Student: The target is a DUF3240 domain-containing protein from Stenotrophomonas pictorum: MMPRVRLCLTFPRSLEATISDVLIAAPGLPGFTLISVEGHGGDFVNASTAERVRGRMDQRVLWMLVDQEKHQQVLALLRATVVSNLVHWWLEPVLDGGQLA

The starting design is an antibody Fv: VH: QVQLVESGGGVVQPGRSLRLSCAASGFEFKYFGMHWVRQAPGKGLEWVAVIDEEGDSTSYIESVKGRFTISRDNSKNTLYLQMNSLRVEDTAVYYCALGHPAFGPGVSNWGQGTLVTVSS VL: DVVMTQSPLSLAVTLGQPASISCRSTQSLLHSKGFSYLNWFQQRPGQSPRRLIYKASRRASGVPDRFSGSESGTDFTLKISRVEAEDVGLYYCMQGLQIPPTFGQGTKVEIK

Predicted structure:
Amino acid sequence: MMPRVRLCLTFPRSLEATISDVLIAAPGLPGFTLISVEGHGGDFVNASTAERVRGRMDQRVLWMLVDQEKHQQVLALLRATVVSNLVHWWLEPVLDGGQLA
Amino acid sequence: QVQLVESGGGVVQPGRSLRLSCAASGFEFKYFGMHWVRQAPGKGLEWVAVIDEEGDSTSYIESVKGRFTISRDNSKNTLYLQMNSLRVEDTAVYYCALGHPAFGPGVSNWGQGTLVTVSS
Amino acid sequence: DVVMTQSPLSLAVTLGQPASISCRSTQSLLHSKGFSYLNWFQQRPGQSPRRLIYKASRRASGVPDRFSGSESGTDFTLKISRVEAEDVGLYYCMQGLQIPPTFGQGTKVEIK
């Protein structure tokens, strides 16, 4: 039985289209969930004008439920397209899951 | 950072052979298709060949079929182009290029190129 | 093979002014997933090509927002809103829907 994990990423709004384009277009990847969030306590060097006025960062959280070994492929595809120290990722173990129906 | 570094170019006489190499680094080579694209001096870009991630499927531009062989060694992160029976019209800068599976059969990242000159 | 035709083949532009390059495909480049496999590359003098635009209108990472791409049917356009000195070079469109991938002839952009 292949252990499954939740691959999670956080990144600024400006990278949403690029990251989504890779994950949607790549063959054989499962779907992902994307959440708009506010980043707090960070450095505003890369912030938009609106973010500087509000004092908080428009961020995204993305997660994908994948077999543990497949997460390396997902990261490889993203790394070849996105070069940024503003993209953070981690894995979360998944104890159980499935479709309700 | 995707890095692609070509080598093996040089000056050769028609009918001779050359083997080009492309060293890949900064990404996991085995997940990507790879291409060769050439540019004759003062001319536009011309696609030459592609190889899939595992090396199982290849395709070539018609003018090089039977003469050129694309291959890869995923353990060495290296792409190759064996060029046999070279002709004057094969004179070009040869670029190694990344084929990202999310974007179809096109190319995304390029090496610096290596010059092949075929002349008497 | 899909033929890509660029116009103009040469373009002289005043610094700070807009520039526009056209590319026409002999076939639709629309993928069944709803995006077009059309790329724009920039080749500065003495350098290898770099990708500017993918999916006809998406800027590649690190590309300034003065570059934009658009499409109408089989016609594709690259625009530079305000040309800078570093924009001098060759620009190529490329279709990546079918093997072989094919390039336009290239457009040389120069500063007047």

How does it sit?

Tutor: All structures and outcomes here are computed, not measured. Numbering runs sequentially along each chain. In CDR-H3, heavy-chain H100, P101 and A102 cover target V22, P27 and L77, with H100 hydrogen-bonding to T81 and the L77 backbone. Heavy-chain Y31 and F32 lie against the helix carrying A76. Light-chain Y54, K55 and R58 surround target D21.

Student: What does heavy-chain S57→D + A102→L do?

Tutor: The modelled interface improves, making this the incumbent. Leucine keeps alanine's contact with target V22 and reaches D21, while heavy-chain H100 trades its T81 hydrogen bond for packing. Position 57, in CDR-H2, makes no lasting contact either way. Neither substitution can take sole credit.

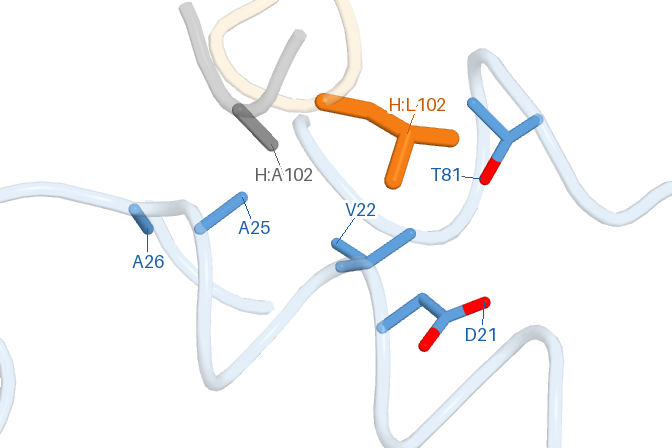
Heavy-chain A102→L near target D21 and V22, with the old side chain gray, the new orange and target residues blue. Only one of the repeated predictions is pictured each time, with dashes for its possible hydrogen bonds; some don't hold up in repeat predictions, and the text doesn't count them.

Student: And heavy-chain P101→Q + light-chain Y54→H?

Tutor: This mutant is far less likely to bind, by the model, and cannot be placed reliably. Proline packs against target A25, A26, P27 and L77, while the framework tyrosine hydrogen-bonds to D21. Either loss could matter.

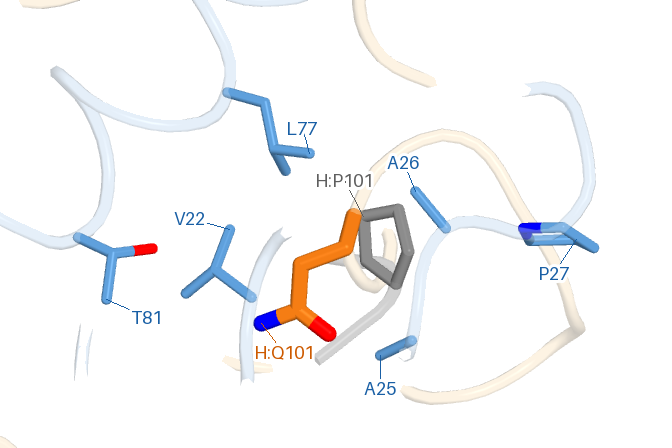
Heavy-chain P101→Q near target A25, A26, P27 and L77.

Student: What about heavy-chain Y31→T + light-chain R58→H?

Tutor: The modelled interface deteriorates sharply, leaving the pose uncertain. In the incumbent, Y31 of CDR-H1 hydrogen-bonds to target Q72 and packs against Q72, Q73 and A76; R58 of CDR-L2 forms a salt bridge with D21. Both replacements are shorter, and histidine is mostly uncharged.

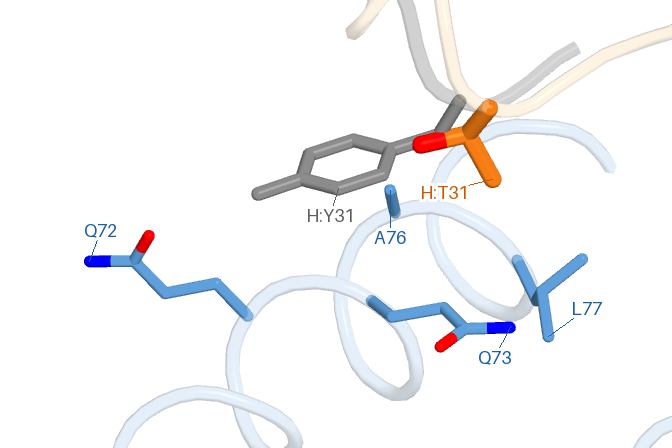
Heavy-chain Y31→T near target Q72, Q73 and A76.

Student: Heavy-chain P101→Q alone?

Tutor: It is predicted to impair binding severely, again with no dependable pose. Flexible, polar glutamine probably suits this nonpolar patch poorly, and proline may also hold the loop in shape.

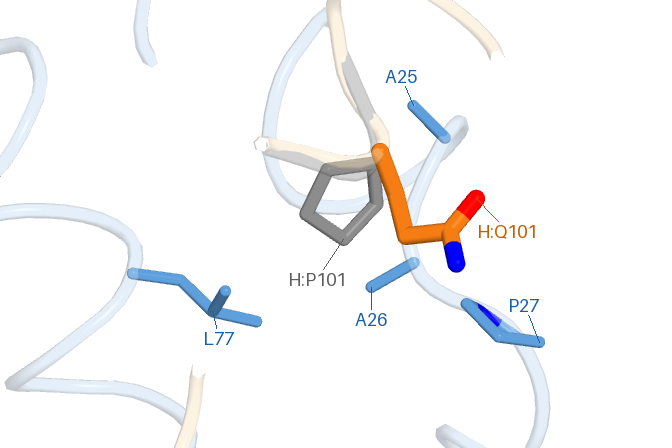
Heavy-chain P101→Q beside target A25, A26, P27 and L77.

Student: And heavy-chain Y31→T alone?

Tutor: Binding is less likely, by the model, and the placement is doubtful. Threonine has a hydroxyl but presumably cannot reach Q72 or cover the helix as the ring does. The milder drop hints that light-chain R58→H also costs something in the paired mutant.

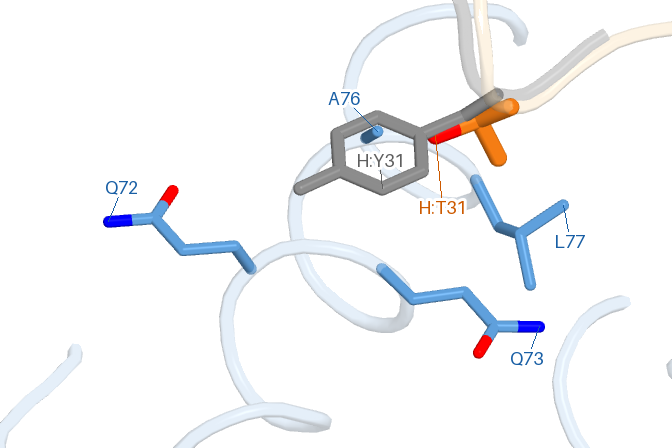
Heavy-chain Y31→T beside target Q72, Q73 and A76.

Student: What happens with light-chain S61→N?

Tutor: The modelled interface is essentially unchanged, so the incumbent stays. Either small polar residue only grazes target T81 from CDR-L2.

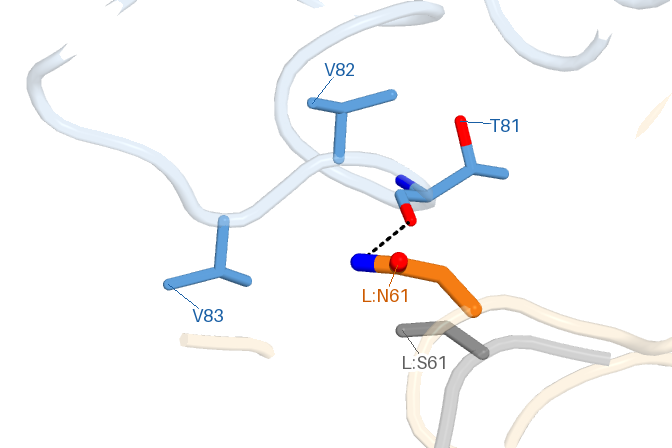
Light-chain S61→N near target T81, V82 and V83.

Student: Heavy-chain Y31→N + L98→Y?

Tutor: The pair is predicted to impair binding greatly, and no trustworthy pose emerges. Asparagine, like threonine, lacks the ring that lies against target Q73 and A76. L98, in CDR-H3, only brushes A80, and tyrosine might crowd the loop, but its effect is not isolated.

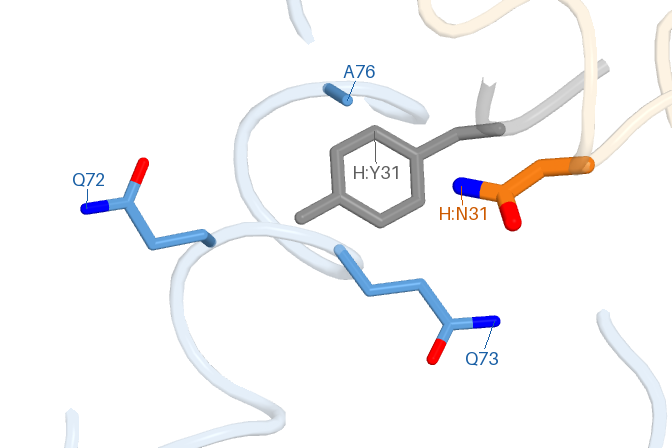
Heavy-chain Y31→N near target Q72, Q73 and A76.

Student: How about heavy-chain F29→I + light-chain K55→Y?

Tutor: This mutant is more likely to bind, by the model, and becomes the incumbent. Tyrosine gives up lysine's salt bridge but still packs against target D21. Position 29, in CDR-H1, has no regular contact before or after. Elsewhere, heavy-chain E28 leaves A76, while hydrogen bonds form from heavy-chain N109 to the A80 backbone and from light-chain R51 to the A80 and T81 backbone. A shift in seating may explain the gain.

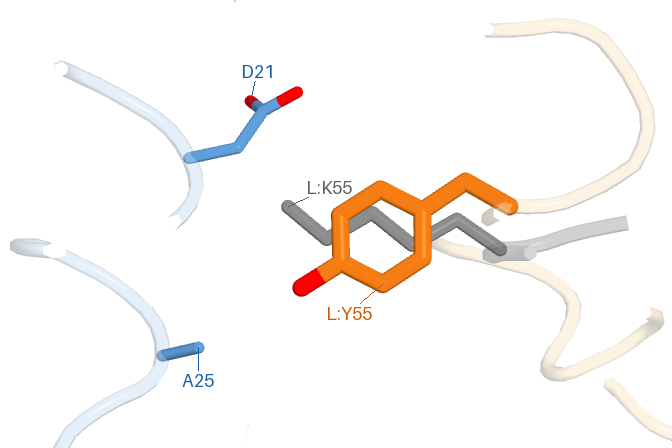
Light-chain K55→Y near target D21 and A25.

Student: Heavy-chain H100→V + L102→I + light-chain Y55→L?

Tutor: The modelled interface deteriorates badly, with no settled pose. H100 packs against target V22, L77 and T81, and valine's side chain cannot replace its hydrogen bond to the L77 backbone. The other substitutions reshape residues touching D21, so the cause remains open.

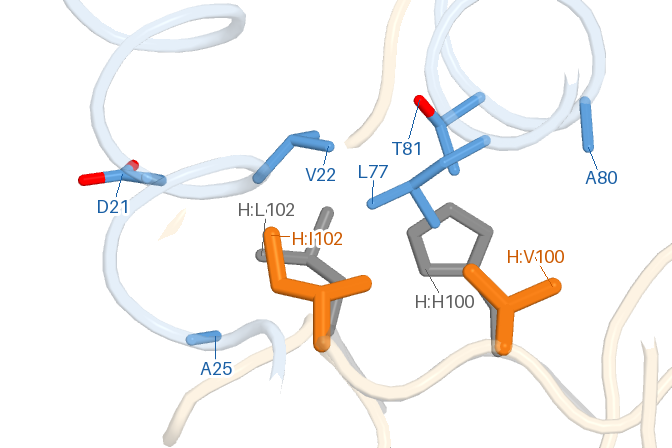
Heavy-chain H100→V and L102→I near target D21, V22, L77 and T81.

Student: What of heavy-chain D57→E + P105→L + light-chain Y55→K?

Tutor: These are predicted to impair binding. Lysine restores the D21 salt bridge, but the backbone hydrogen bonds from heavy-chain N109 and light-chain R51 disappear. That suggests they depend on Y55, although the heavy-chain substitutions, neither in lasting contact, could act indirectly.

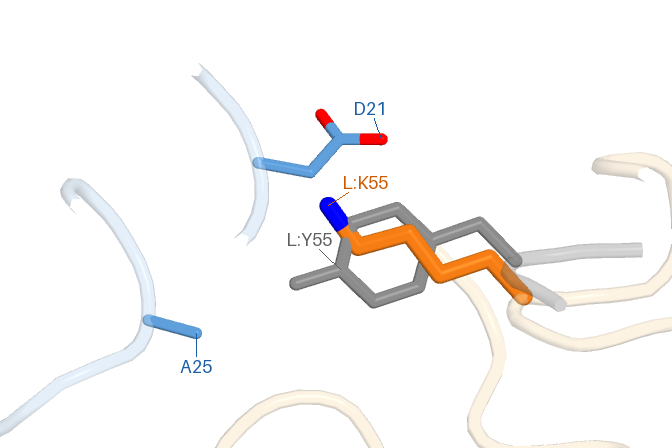
Light-chain Y55→K near target D21 and A25.

Student: Heavy-chain L102→F?

Tutor: Binding becomes much less likely, by the model, and the pose is unresolved. Leucine fits against target D21 and V22, where a rigid aromatic ring is probably too bulky.

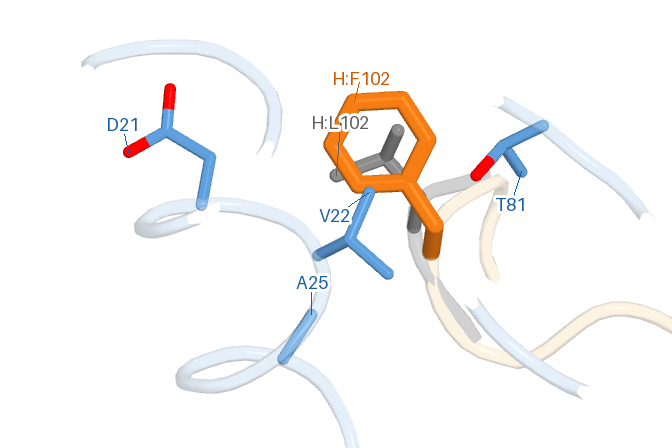
Heavy-chain L102→F near target D21, V22 and A25.

Student: And heavy-chain L102→A?

Tutor: The modelled interface improves, giving a new incumbent. Alanine loses D21 but touches target V22, A25 and A26, the latter pair at heavy-chain P101's expense. Heavy-chain H100 regains its T81 hydrogen bond, and heavy-chain F103 packs on T81. The smaller residue seems to let the loop resettle, which cautions against crediting leucine for the earlier gain.

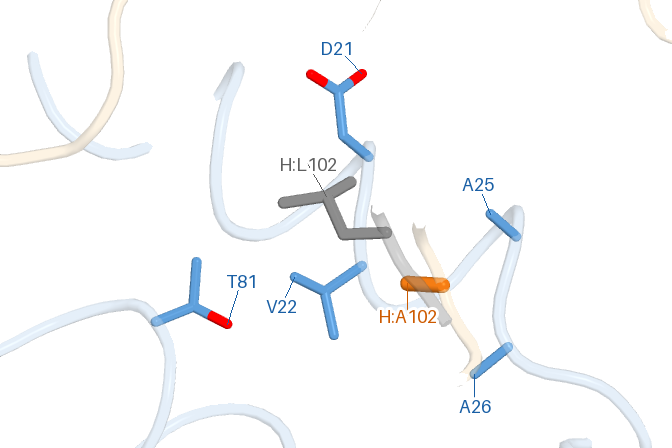
Heavy-chain L102→A near target D21, V22, A25 and A26.

Student: Light-chain P101→V?

Tutor: Predicted binding hardly changes, and the incumbent stands. Neither residue at this CDR-L3 position engages the target.

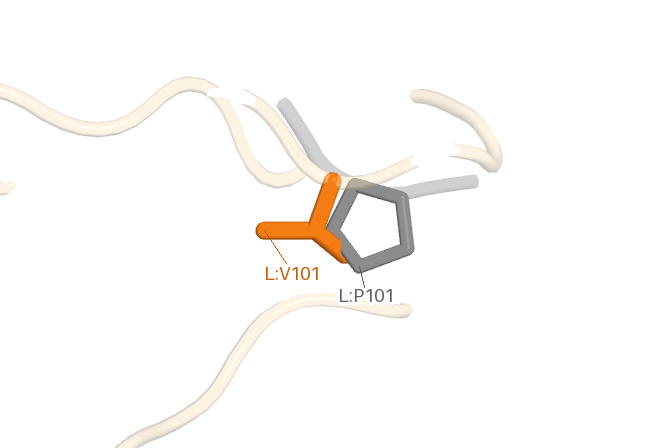
Light-chain P101→V, with no target residue close enough to draw.

Student: What about heavy-chain G99→R + A102→L + light-chain A60→L?

Tutor: The combination is predicted to improve binding and becomes the incumbent. L102 again packs on target D21 and V22, and heavy-chain P101 recovers A25 and A26. Heavy-chain H100 packs against T81 instead of hydrogen-bonding, and F103 loses that contact. R99, like the glycine, makes no sustained contact, while light-chain L60 newly skims T81. Since alanine did better at 102 before, the accompanying substitutions probably matter, though contacts don't show how.

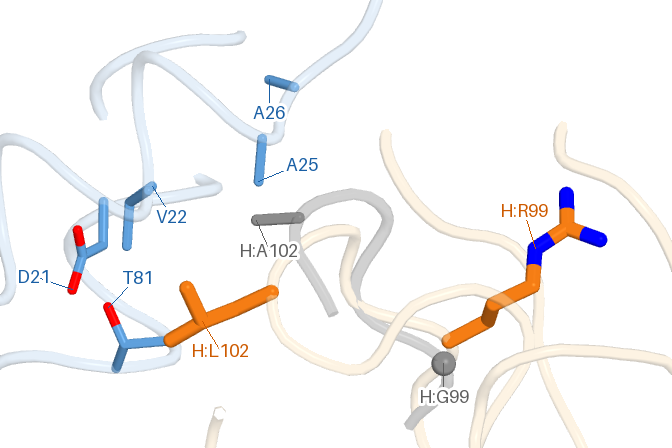
Heavy-chain A102→L and G99→R, with target D21, V22, A25, A26 and T81.

Student: Heavy-chain L102→Y + N109→Y?

Tutor: The modelled interface deteriorates greatly, and the placement becomes unreliable. Tyrosine at 102 probably crowds target D21 and V22, as inferred for phenylalanine. Replacing N109, in CDR-H3, also removes the amide that hydrogen-bonds to the A80 backbone.

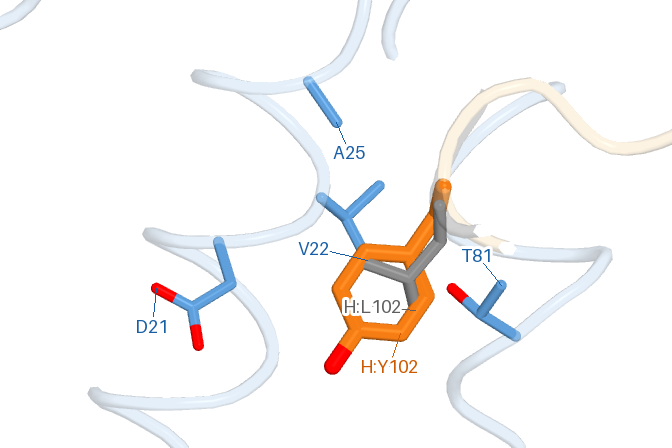
Heavy-chain L102→Y near target D21, V22 and A25.

Student: Which design is best overall?

Tutor: The incumbent, with heavy-chain F29→I + S57→D + G99→R + A102→L and light-chain K55→Y + A60→L. It has a confidently modelled interface and is far more likely to bind than the start, by the model: VH: QVQLVESGGGVVQPGRSLRLSCAASGFEIKYFGMHWVRQAPGKGLEWVAVIDEEGDDTSYIESVKGRFTISRDNSKNTLYLQMNSLRVEDTAVYYCALRHPLFGPGVSNWGQGTLVTVSS VL: DVVMTQSPLSLAVTLGQPASISCRSTQSLLHSKGFSYLNWFQQRPGQSPRRLIYYASRRLSGVPDRFSGSESGTDFTLKISRVEAEDVGLYYCMQGLQIPPTFGQGTKVEIK

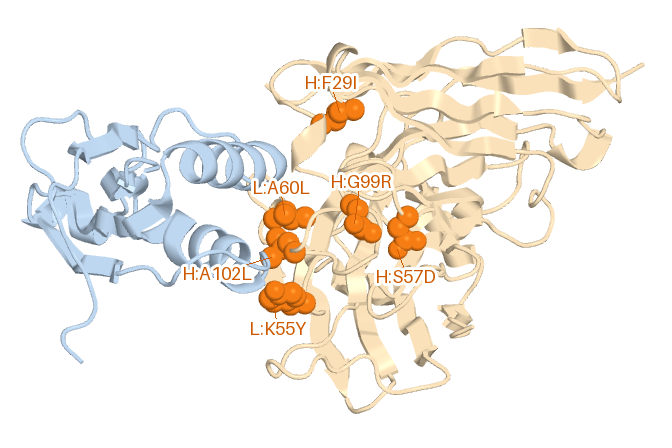
The whole final complex, with the target pale blue, the binder pale orange and side chains differing from the start as orange spheres.

Student: So what does this target want?

Tutor: The predictions favor compact packing over target V22, A25–P27 and L77, supplied by heavy-chain P101 and by alanine or leucine at 102, depending on the surrounding sequence. They favor heavy-chain Y31 along Q72, Q73 and A76, with F32 beside it.

The best design also offers hydrogen-bond donors to the target backbone: heavy-chain H100 at L77, and heavy-chain N109 and light-chain R51 at A80. Around D21 it uses light-chain Y54, Y55 and R58, so a salt bridge from 55 appears dispensable. These assignments are less certain, since none is changed alone.

In the heavy chain, the predictions argue against aromatic rings at 102, glutamine at 101 and short polar residues at 31.